A loop phenylalanine, flanked by isoleucine and proline, marked the site on the target, a DUF1854 domain-containing protein from a Planctomycetales bacterium. All structures and outcomes below were computed rather than measured, and real binding may differ.

Target sequence: MSQPNSDFAPHIQLERDHWGRLVFEDHSGRHENVSVQAIFPLSDPDHWIAITNAAGRELALFEDPGSLAPAARQMLRDELRRRTFVPEILRIVRFSGHTTPCEWQIETDRGPTRIVLKSDDDVRRLSGDRILIHDAQRTRYLIPNLAALDAKTRRIVEWYV

Starting 63-residue minibinder: MDEIIEIMEKILKSSKDIDSAKSKIRKLLYYADIELVSDKENAEPLKKYRKKYLKILKKLKKK

Backbone model:
Amino acid sequence: MSQPNSDFAPHIQLERDHWGRLVFEDHSGRHENVSVQAIFPLSDPDHWIAITNAAGRELALFEDPGSLAPAARQMLRDELRRRTFVPEILRIVRFSGHTTPCEWQIETDRGPTRIVLKSDDDVRRLSGDRILIHDAQRTRYLIPNLAALDAKTRRIVEWYV
Amino acid sequence: MDEIIEIMEKILKSSKDIDSAKSKIRKLLYYADIELVSDKENAEPLKKYRKKYLKILKKLKKK
């Protein structure tokens, strides 16, 4: 006769207070002004999500947030997007030509910039339609959805992938 | 470069408390992910670091 497992129904809730700060509630209580972080923001952005308090203490670690209620899961995704450290390319304004080394003038979510590609291998497809670009100065840029780009930008990127 | 695994082990040995160790390891893995993903080998090395992180978390829970 096997002993039943403990009943476990974690009360996991995410919400924003009227100041817009993230509030996390679990079985240990209500935690205000928390931060979220993807531990693998490029290689595995949808898994291994940490929630930390203002002092940096880990309150929770979600290997797969798919077990959370849909509203909590969406709030995590929204907050992670706001806190990403990898700039996202919105469009290519100008490029010097397809042959590497080449230069792109781009607009990003962090403002306009100019990057140099040394090799065709600096443009890489990740899982799905995500594209990673490595510039000559060791900065990484992400296109989160190749199909969502304007046609000009998409054609330039598709030359390399 | 297994240097990242060596650093995780050093953090585990030198940290005075579990929360400090977790915080340092999370930061290490975050920046390793950003730096290594552009290489052709990004999926396999990051899986190894992920497995090591799980083992470290299990050790820290045992206290």

The first mutation, p.Leu46Ile, replaced a leucine in the binder's third helix that grazed target Ser43. Applied to the starting design, it was predicted to favor binding and became the running best. Ile46 rested against target Phe40, perhaps because its branching suited the ring, although two polar links to target Arg140 were lost.

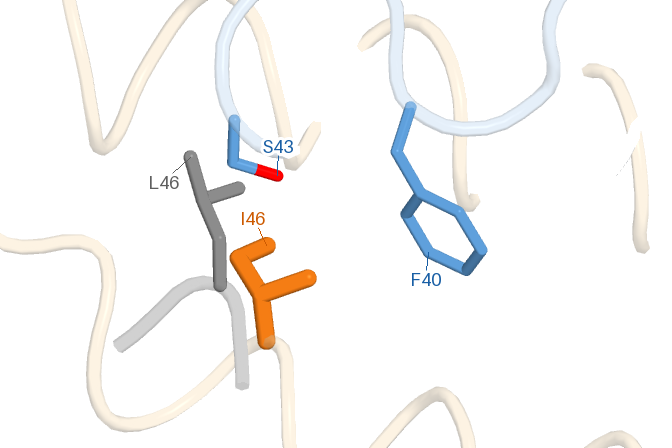
p.Leu46Ile beside target Phe40 and Ser43, with the old side chain gray, the new one orange and target residues blue. Only one of the repeated predictions is pictured each time, with dashes for its possible hydrogen bonds; the text goes by what most predictions agree on, which may be fewer bonds.

In p.Lys22Arg, the replaced second-helix lysine had lain against target Glu58 in a salt bridge. This mutant's predicted binding was far weaker than that of the running best. Arginine kept the bridge without the packing, and binder Ile46 and Tyr53 left target Phe40 and Ile39, possibly reflecting poorer seating in this background.

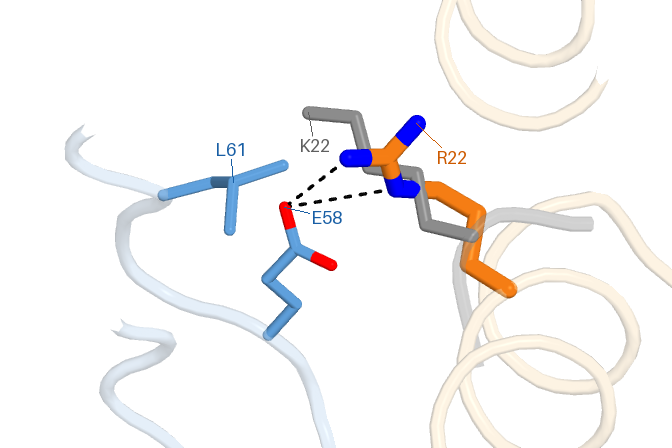
p.Lys22Arg beside target Glu58 and Leu61.

The mutation p.Ile34Gln altered a second-helix residue nestled among target Pro41, Leu42, Phe85 and Arg140. It greatly weakened modelled binding. The binder shifted and Gln34 touched only Leu42, suggesting that an amide could not maintain this particular hydrophobic cluster.

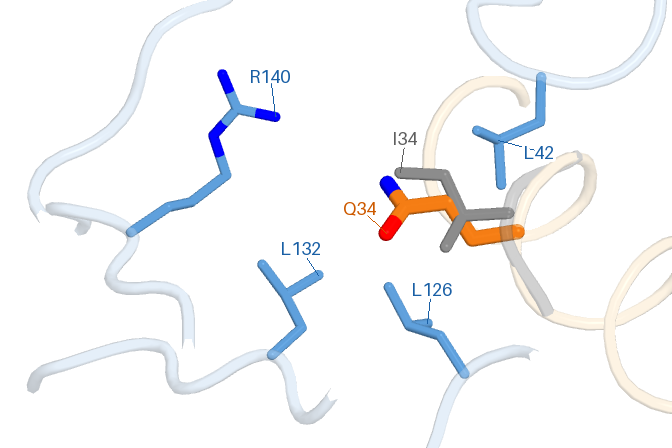
p.Ile34Gln near target Leu42, Leu126, Leu132 and Arg140, with the old binder overlaid on the new pose.

Before p.Lys22Leu/p.Arg26Ile/p.Ile46Asn, binder Lys22 and Arg26 had paired with target Glu58, Arg26 had also engaged Gln37, Ile39 and Gly56, and Ile46 had met Phe40. Applied to the running best, the set was predicted to disfavor binding strongly. Ile26 still touched Gln37 and Ile39, but both Glu58 bridges and position 46's Phe40 contact vanished. Leaving the acid unpaired probably hurt, though no mutation was isolated.

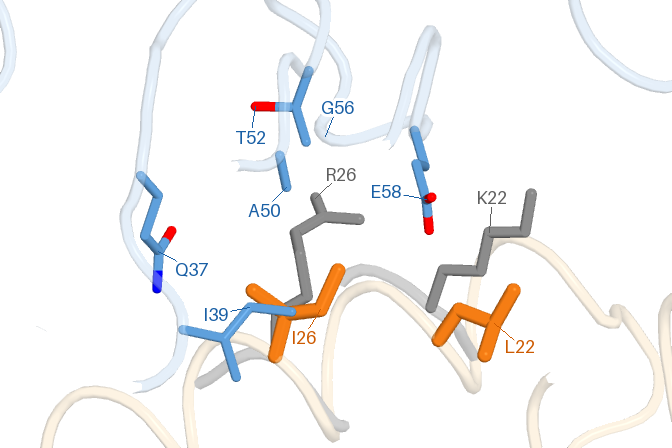
p.Lys22Leu/p.Arg26Ile beside target Gln37, Ile39, Gly56 and Glu58.

The mutant p.Lys22Tyr/p.Tyr31Asn/p.Leu54Lys changed residues that had touched target Glu58, Phe85 and Trp48, respectively. Its computed binding was weaker than that of the running best. Tyr22 hardly reached Glu58 and Asn31 made no lasting contact, while Lys54 kept Trp48 and paired with target Glu63. The losses presumably outweighed that gain.

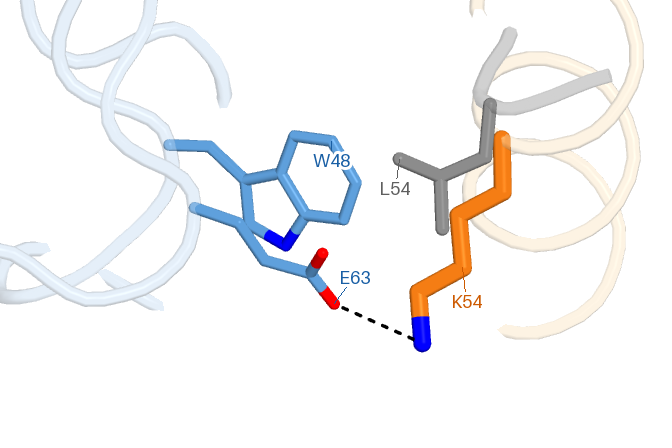
p.Leu54Lys beside target Trp48 and Glu63.

With p.Arg26Tyr/p.Leu29Phe/p.Arg50Lys, the binder exchanged an arginine paired with target Glu58, a leucine on target Ile39 and Phe40, and an arginine spanning target Phe40, Trp48 and Asp44. The combination weakened predicted binding. In a shifted pose, Tyr26 hydrogen-bonded to Glu58, Phe29 kept the leucine's partners, and Lys50 held Phe40 and Asp44 but not Trp48. The arginines' reach and multiple hydrogen-bond donors may have been missed.

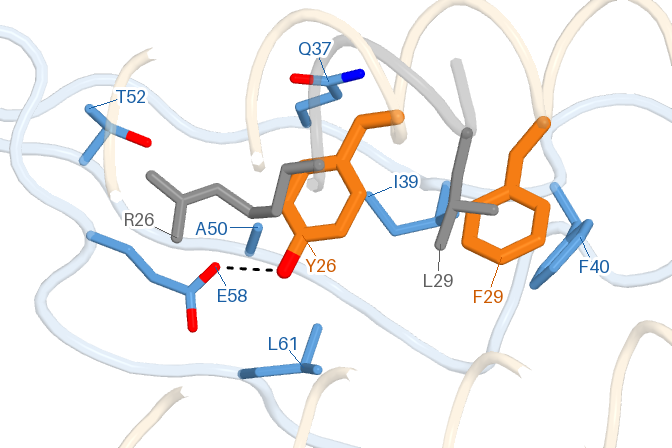
p.Arg26Tyr/p.Leu29Phe beside target Gln37, Ile39, Phe40 and Glu58.

In p.Ile7Lys/p.Pro45Ser/p.Ile46Leu, only Ile46 had had a steady partner, target Phe40. Applied to the running best, the set was predicted to be roughly binding-neutral. Lys7 and Ser45 stayed off the target, and Leu46 only brushed target Ser43. New contacts from binder Arg50 to Ser43 and binder Tyr53 to target Trp48 may have compensated.

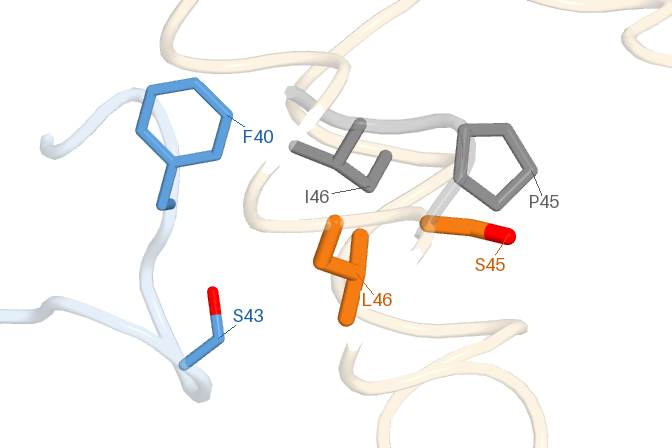
p.Pro45Ser/p.Ile46Leu with target Phe40 and Ser43.

The mutation p.Ser38Gly trimmed a loop serine that had hydrogen-bonded to target Arg124 and His134 through its backbone and to Arg140 through its hydroxyl. Expected binding was on par with that of the running best. Gly38 merely skimmed target Arg124 and Leu126, a loss perhaps offset by binder Glu35 pairing again with Arg140.

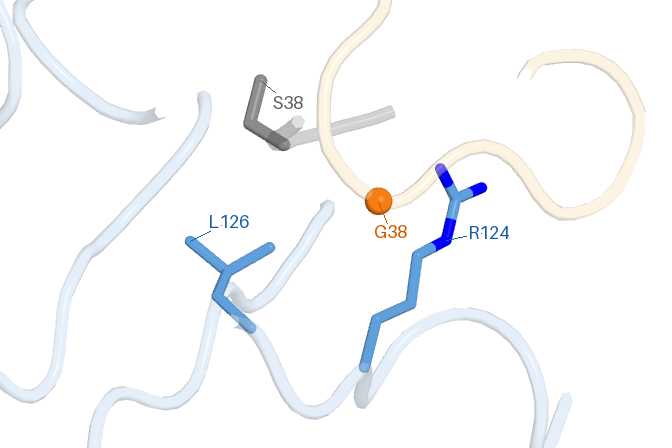
p.Ser38Gly near target Arg124 and Leu126, with the old binder overlaid on the new pose.

Near the binder's C terminus, p.Lys61His replaced a lysine that had scarcely reached target Met1. It sharply weakened predicted binding. His61 hydrogen-bonded to target Glu58 and lay against Ala60 and Leu61, but the binder moved, parting its Ile34, Val37 and Ile46 from target Pro41, Leu126 and Phe40. The new peripheral contacts apparently came at the expense of central ones.

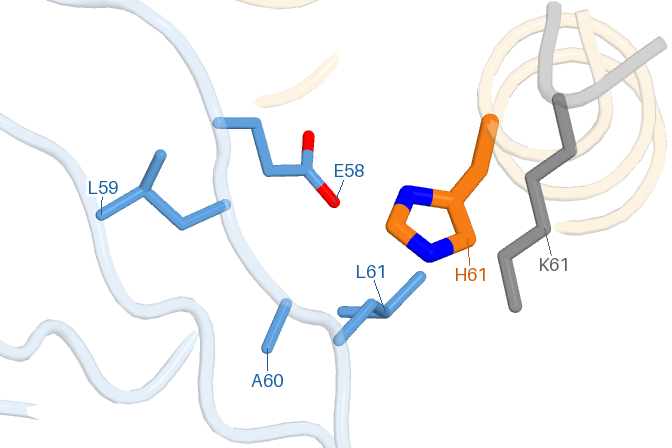
p.Lys61His near target Glu58, Ala60 and Leu61, with the old binder overlaid on the new pose.

On its own, p.Leu54Lys replaced the third-helix leucine resting on target Trp48. Applied to the running best, it was predicted to favor binding and was carried forward. Lys54 kept Trp48 and added a salt bridge to target Glu63, probably because lysine offers a hydrocarbon stem for the ring and a charged tip for the acid. This pointed to the changes at binder positions 22 and 31 as the liability in the earlier triple mutant.

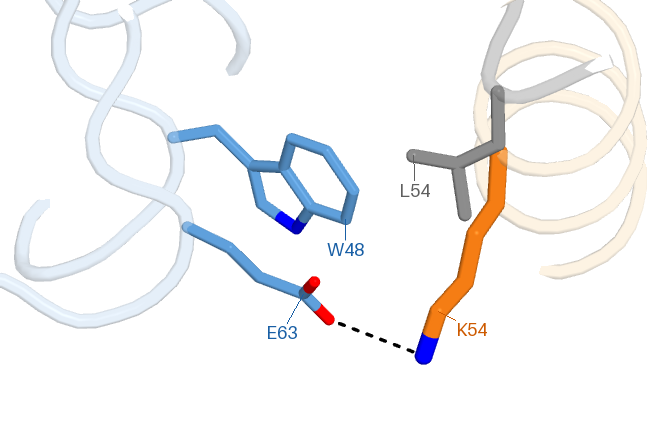
p.Leu54Lys with target Trp48 and Glu63.

The mutant p.Ala43Leu/p.Pro45Lys/p.Ile46Leu changed two third-helix residues lacking steady target contacts, along with the isoleucine on target Phe40. Its predicted binding was stronger than that of the running best, which it replaced. Binder Leu43 reached target Leu126, Lys45 stayed free, and Leu46 grazed target Ser43. The added hydrophobic contact was a plausible cause, as was removing a helical proline, but the two were not separated.

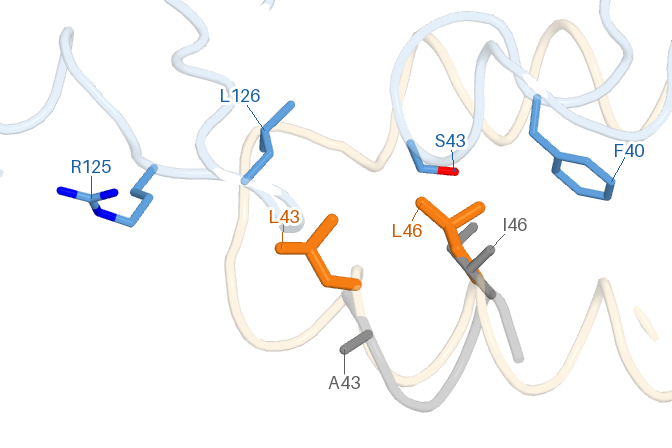
p.Ala43Leu/p.Ile46Leu beside target Phe40, Ser43, Arg125 and Leu126.

Before p.Leu29Val/p.Asp33Leu/p.Tyr53Phe, binder Leu29 and Tyr53 had covered target Ile39 and Phe40, Tyr53 had also met Trp48, and binder Asp33 had hydrogen-bonded to the target's Leu42 and Ser43 backbone and the Ser43 hydroxyl. The mutations greatly weakened computed binding. The binder could not be placed reliably, so its contacts were unknown. Leucine's inability to make those hydrogen bonds was a likely factor, though the other changes may have contributed.

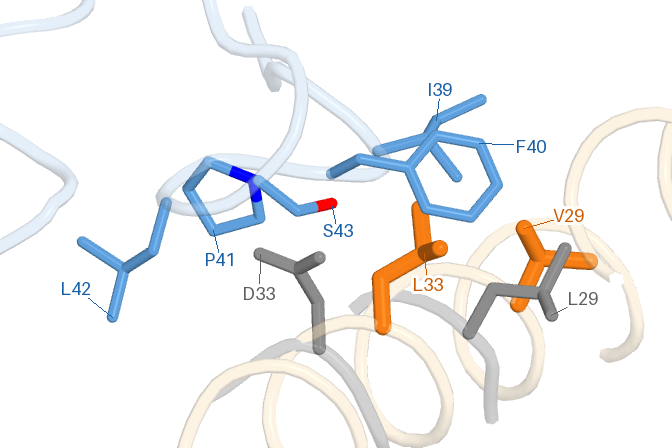
p.Leu29Val/p.Asp33Leu overlaid on the earlier design's pose, beside target Ile39 through Ser43.

In p.Lys22Arg/p.Ile34Gln/p.Val37Ala, the lysine had paired with target Glu58, the isoleucine had met Pro41 and Arg140, and the valine had touched Leu42, Ser43 and Leu126. Applied to the running best, the set was predicted to be about binding-neutral. Arg22 kept the bridge, Gln34 hydrogen-bonded to Arg140, and Ala37 retained Leu42 and Ser43. Two of these mutations had been very costly alone. Ile34 had fewer partners to lose by this stage, but the contacts did not fully explain the tolerance.

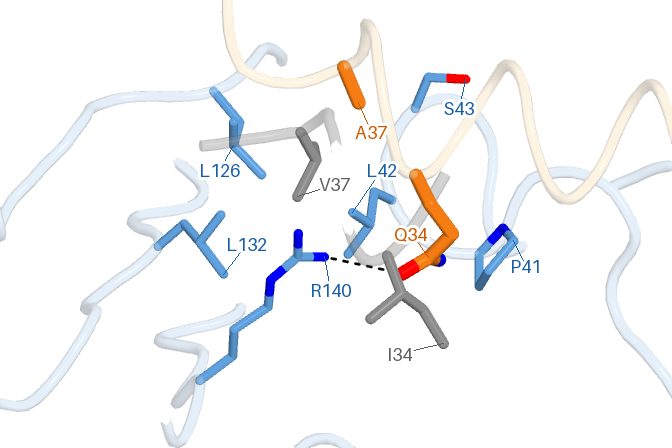
p.Ile34Gln/p.Val37Ala beside target Pro41, Leu42, Ser43, Leu126 and Arg140.

The mutation p.Asp33Ser shortened the second-helix aspartate bonded to target Leu42 and Ser43. This mutant's modelled binding was weaker than that of the running best. Ser33 touched target Phe40 and bonded to the Ile39 backbone instead. A lone hydroxyl probably could not replace a carboxylate accepting several hydrogen bonds at once.

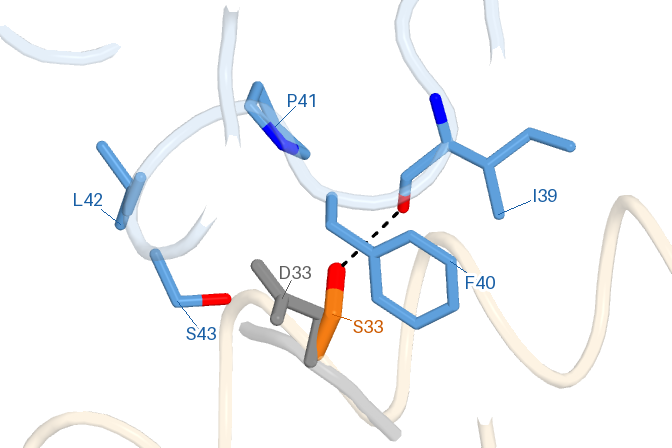
p.Asp33Ser beside target Ile39 through Ser43.

The charge reversal p.Lys58Glu affected a third-helix lysine with no lasting target partner. It left predicted binding essentially unchanged. The glutamate found no partner either, so charge there seemed to matter little.

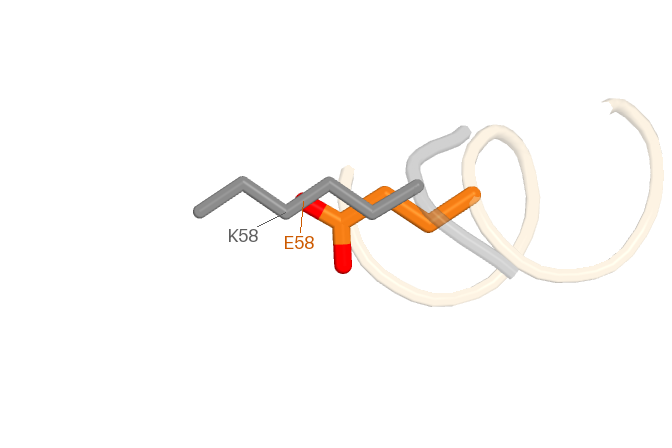
p.Lys58Glu, with no target residue near enough to draw.

In p.Ser38Asp, the loop serine's backbone had hydrogen-bonded to target Arg124. Applied to the running best, the mutation was computed to be about binding-neutral. Asp38 only brushed target Leu126 and Ser127, suggesting, as glycine had, that the serine's bonds were dispensable.

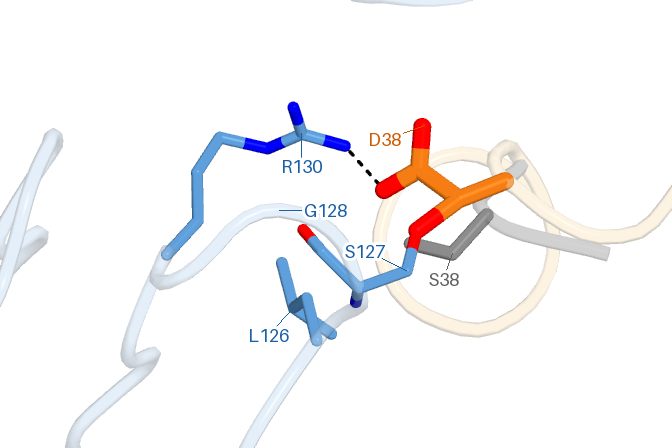
p.Ser38Asp near target Leu126, Ser127 and Arg130, with the old binder overlaid on the new pose.

Taken alone, p.Val37Ala trimmed the second-helix valine lying against target Leu42, Ser43 and Leu126. Predicted binding was on par with that of the running best. Ala37 kept the first two partners and lost Leu126, which binder Leu43 may have covered adequately.

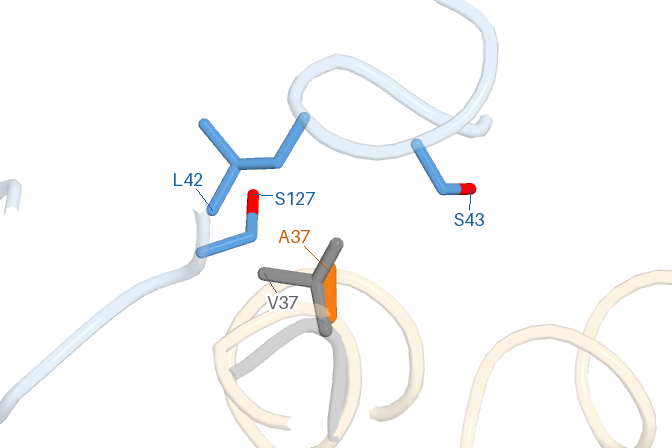
p.Val37Ala near target Leu42, Ser43 and Ser127, with the old binder overlaid on the new pose.

The best design overall differed from the start by p.Ala43Leu/p.Pro45Lys/p.Leu54Lys, position 46 having returned to leucine. Its interface was modelled with confidence, and its predicted binding was far stronger than that of the starting design.

Final sequence: MDEIIEIMEKILKSSKDIDSAKSKIRKLLYYADIELVSDKENLEKLKKYRKKYKKILKKLKKK

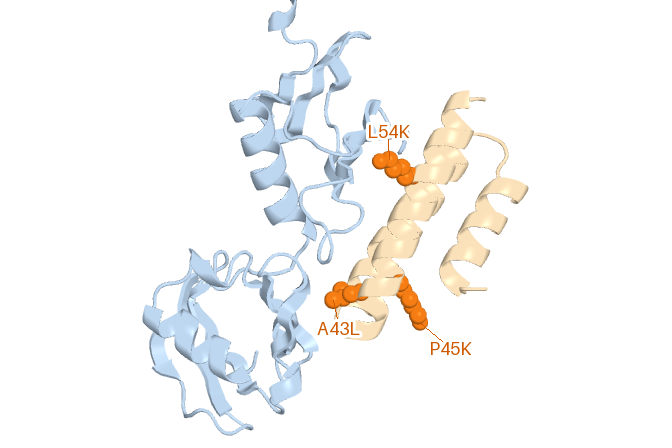
The final complex, with the target pale blue, the binder pale orange and side chains that differ from the start as orange spheres.

The predictions favored a binder that gripped the target's Ile39 to Asp44 loop, with an aspartate at binder position 33 accepting backbone hydrogen bonds and binder Leu29, Tyr30, Ile34 and Tyr53 covering the loop's hydrophobic side chains. Around this center they favored basic residues facing target acids: binder Lys22 and Arg26 at Glu58, Arg50 at Asp44, and Lys54 reaching across Trp48 to Glu63. Binder Leu43 against target Leu126 was favored as part of a group, whereas binder positions 37, 38 and 58 tolerated the substitutions tried. The predictions argued against replacing Asp33, against combinations that removed salt bridges to target Glu58, and against a histidine at binder position 61. Arginine at 22 and glutamine at 34 remained risky, being tolerated only within a later combination.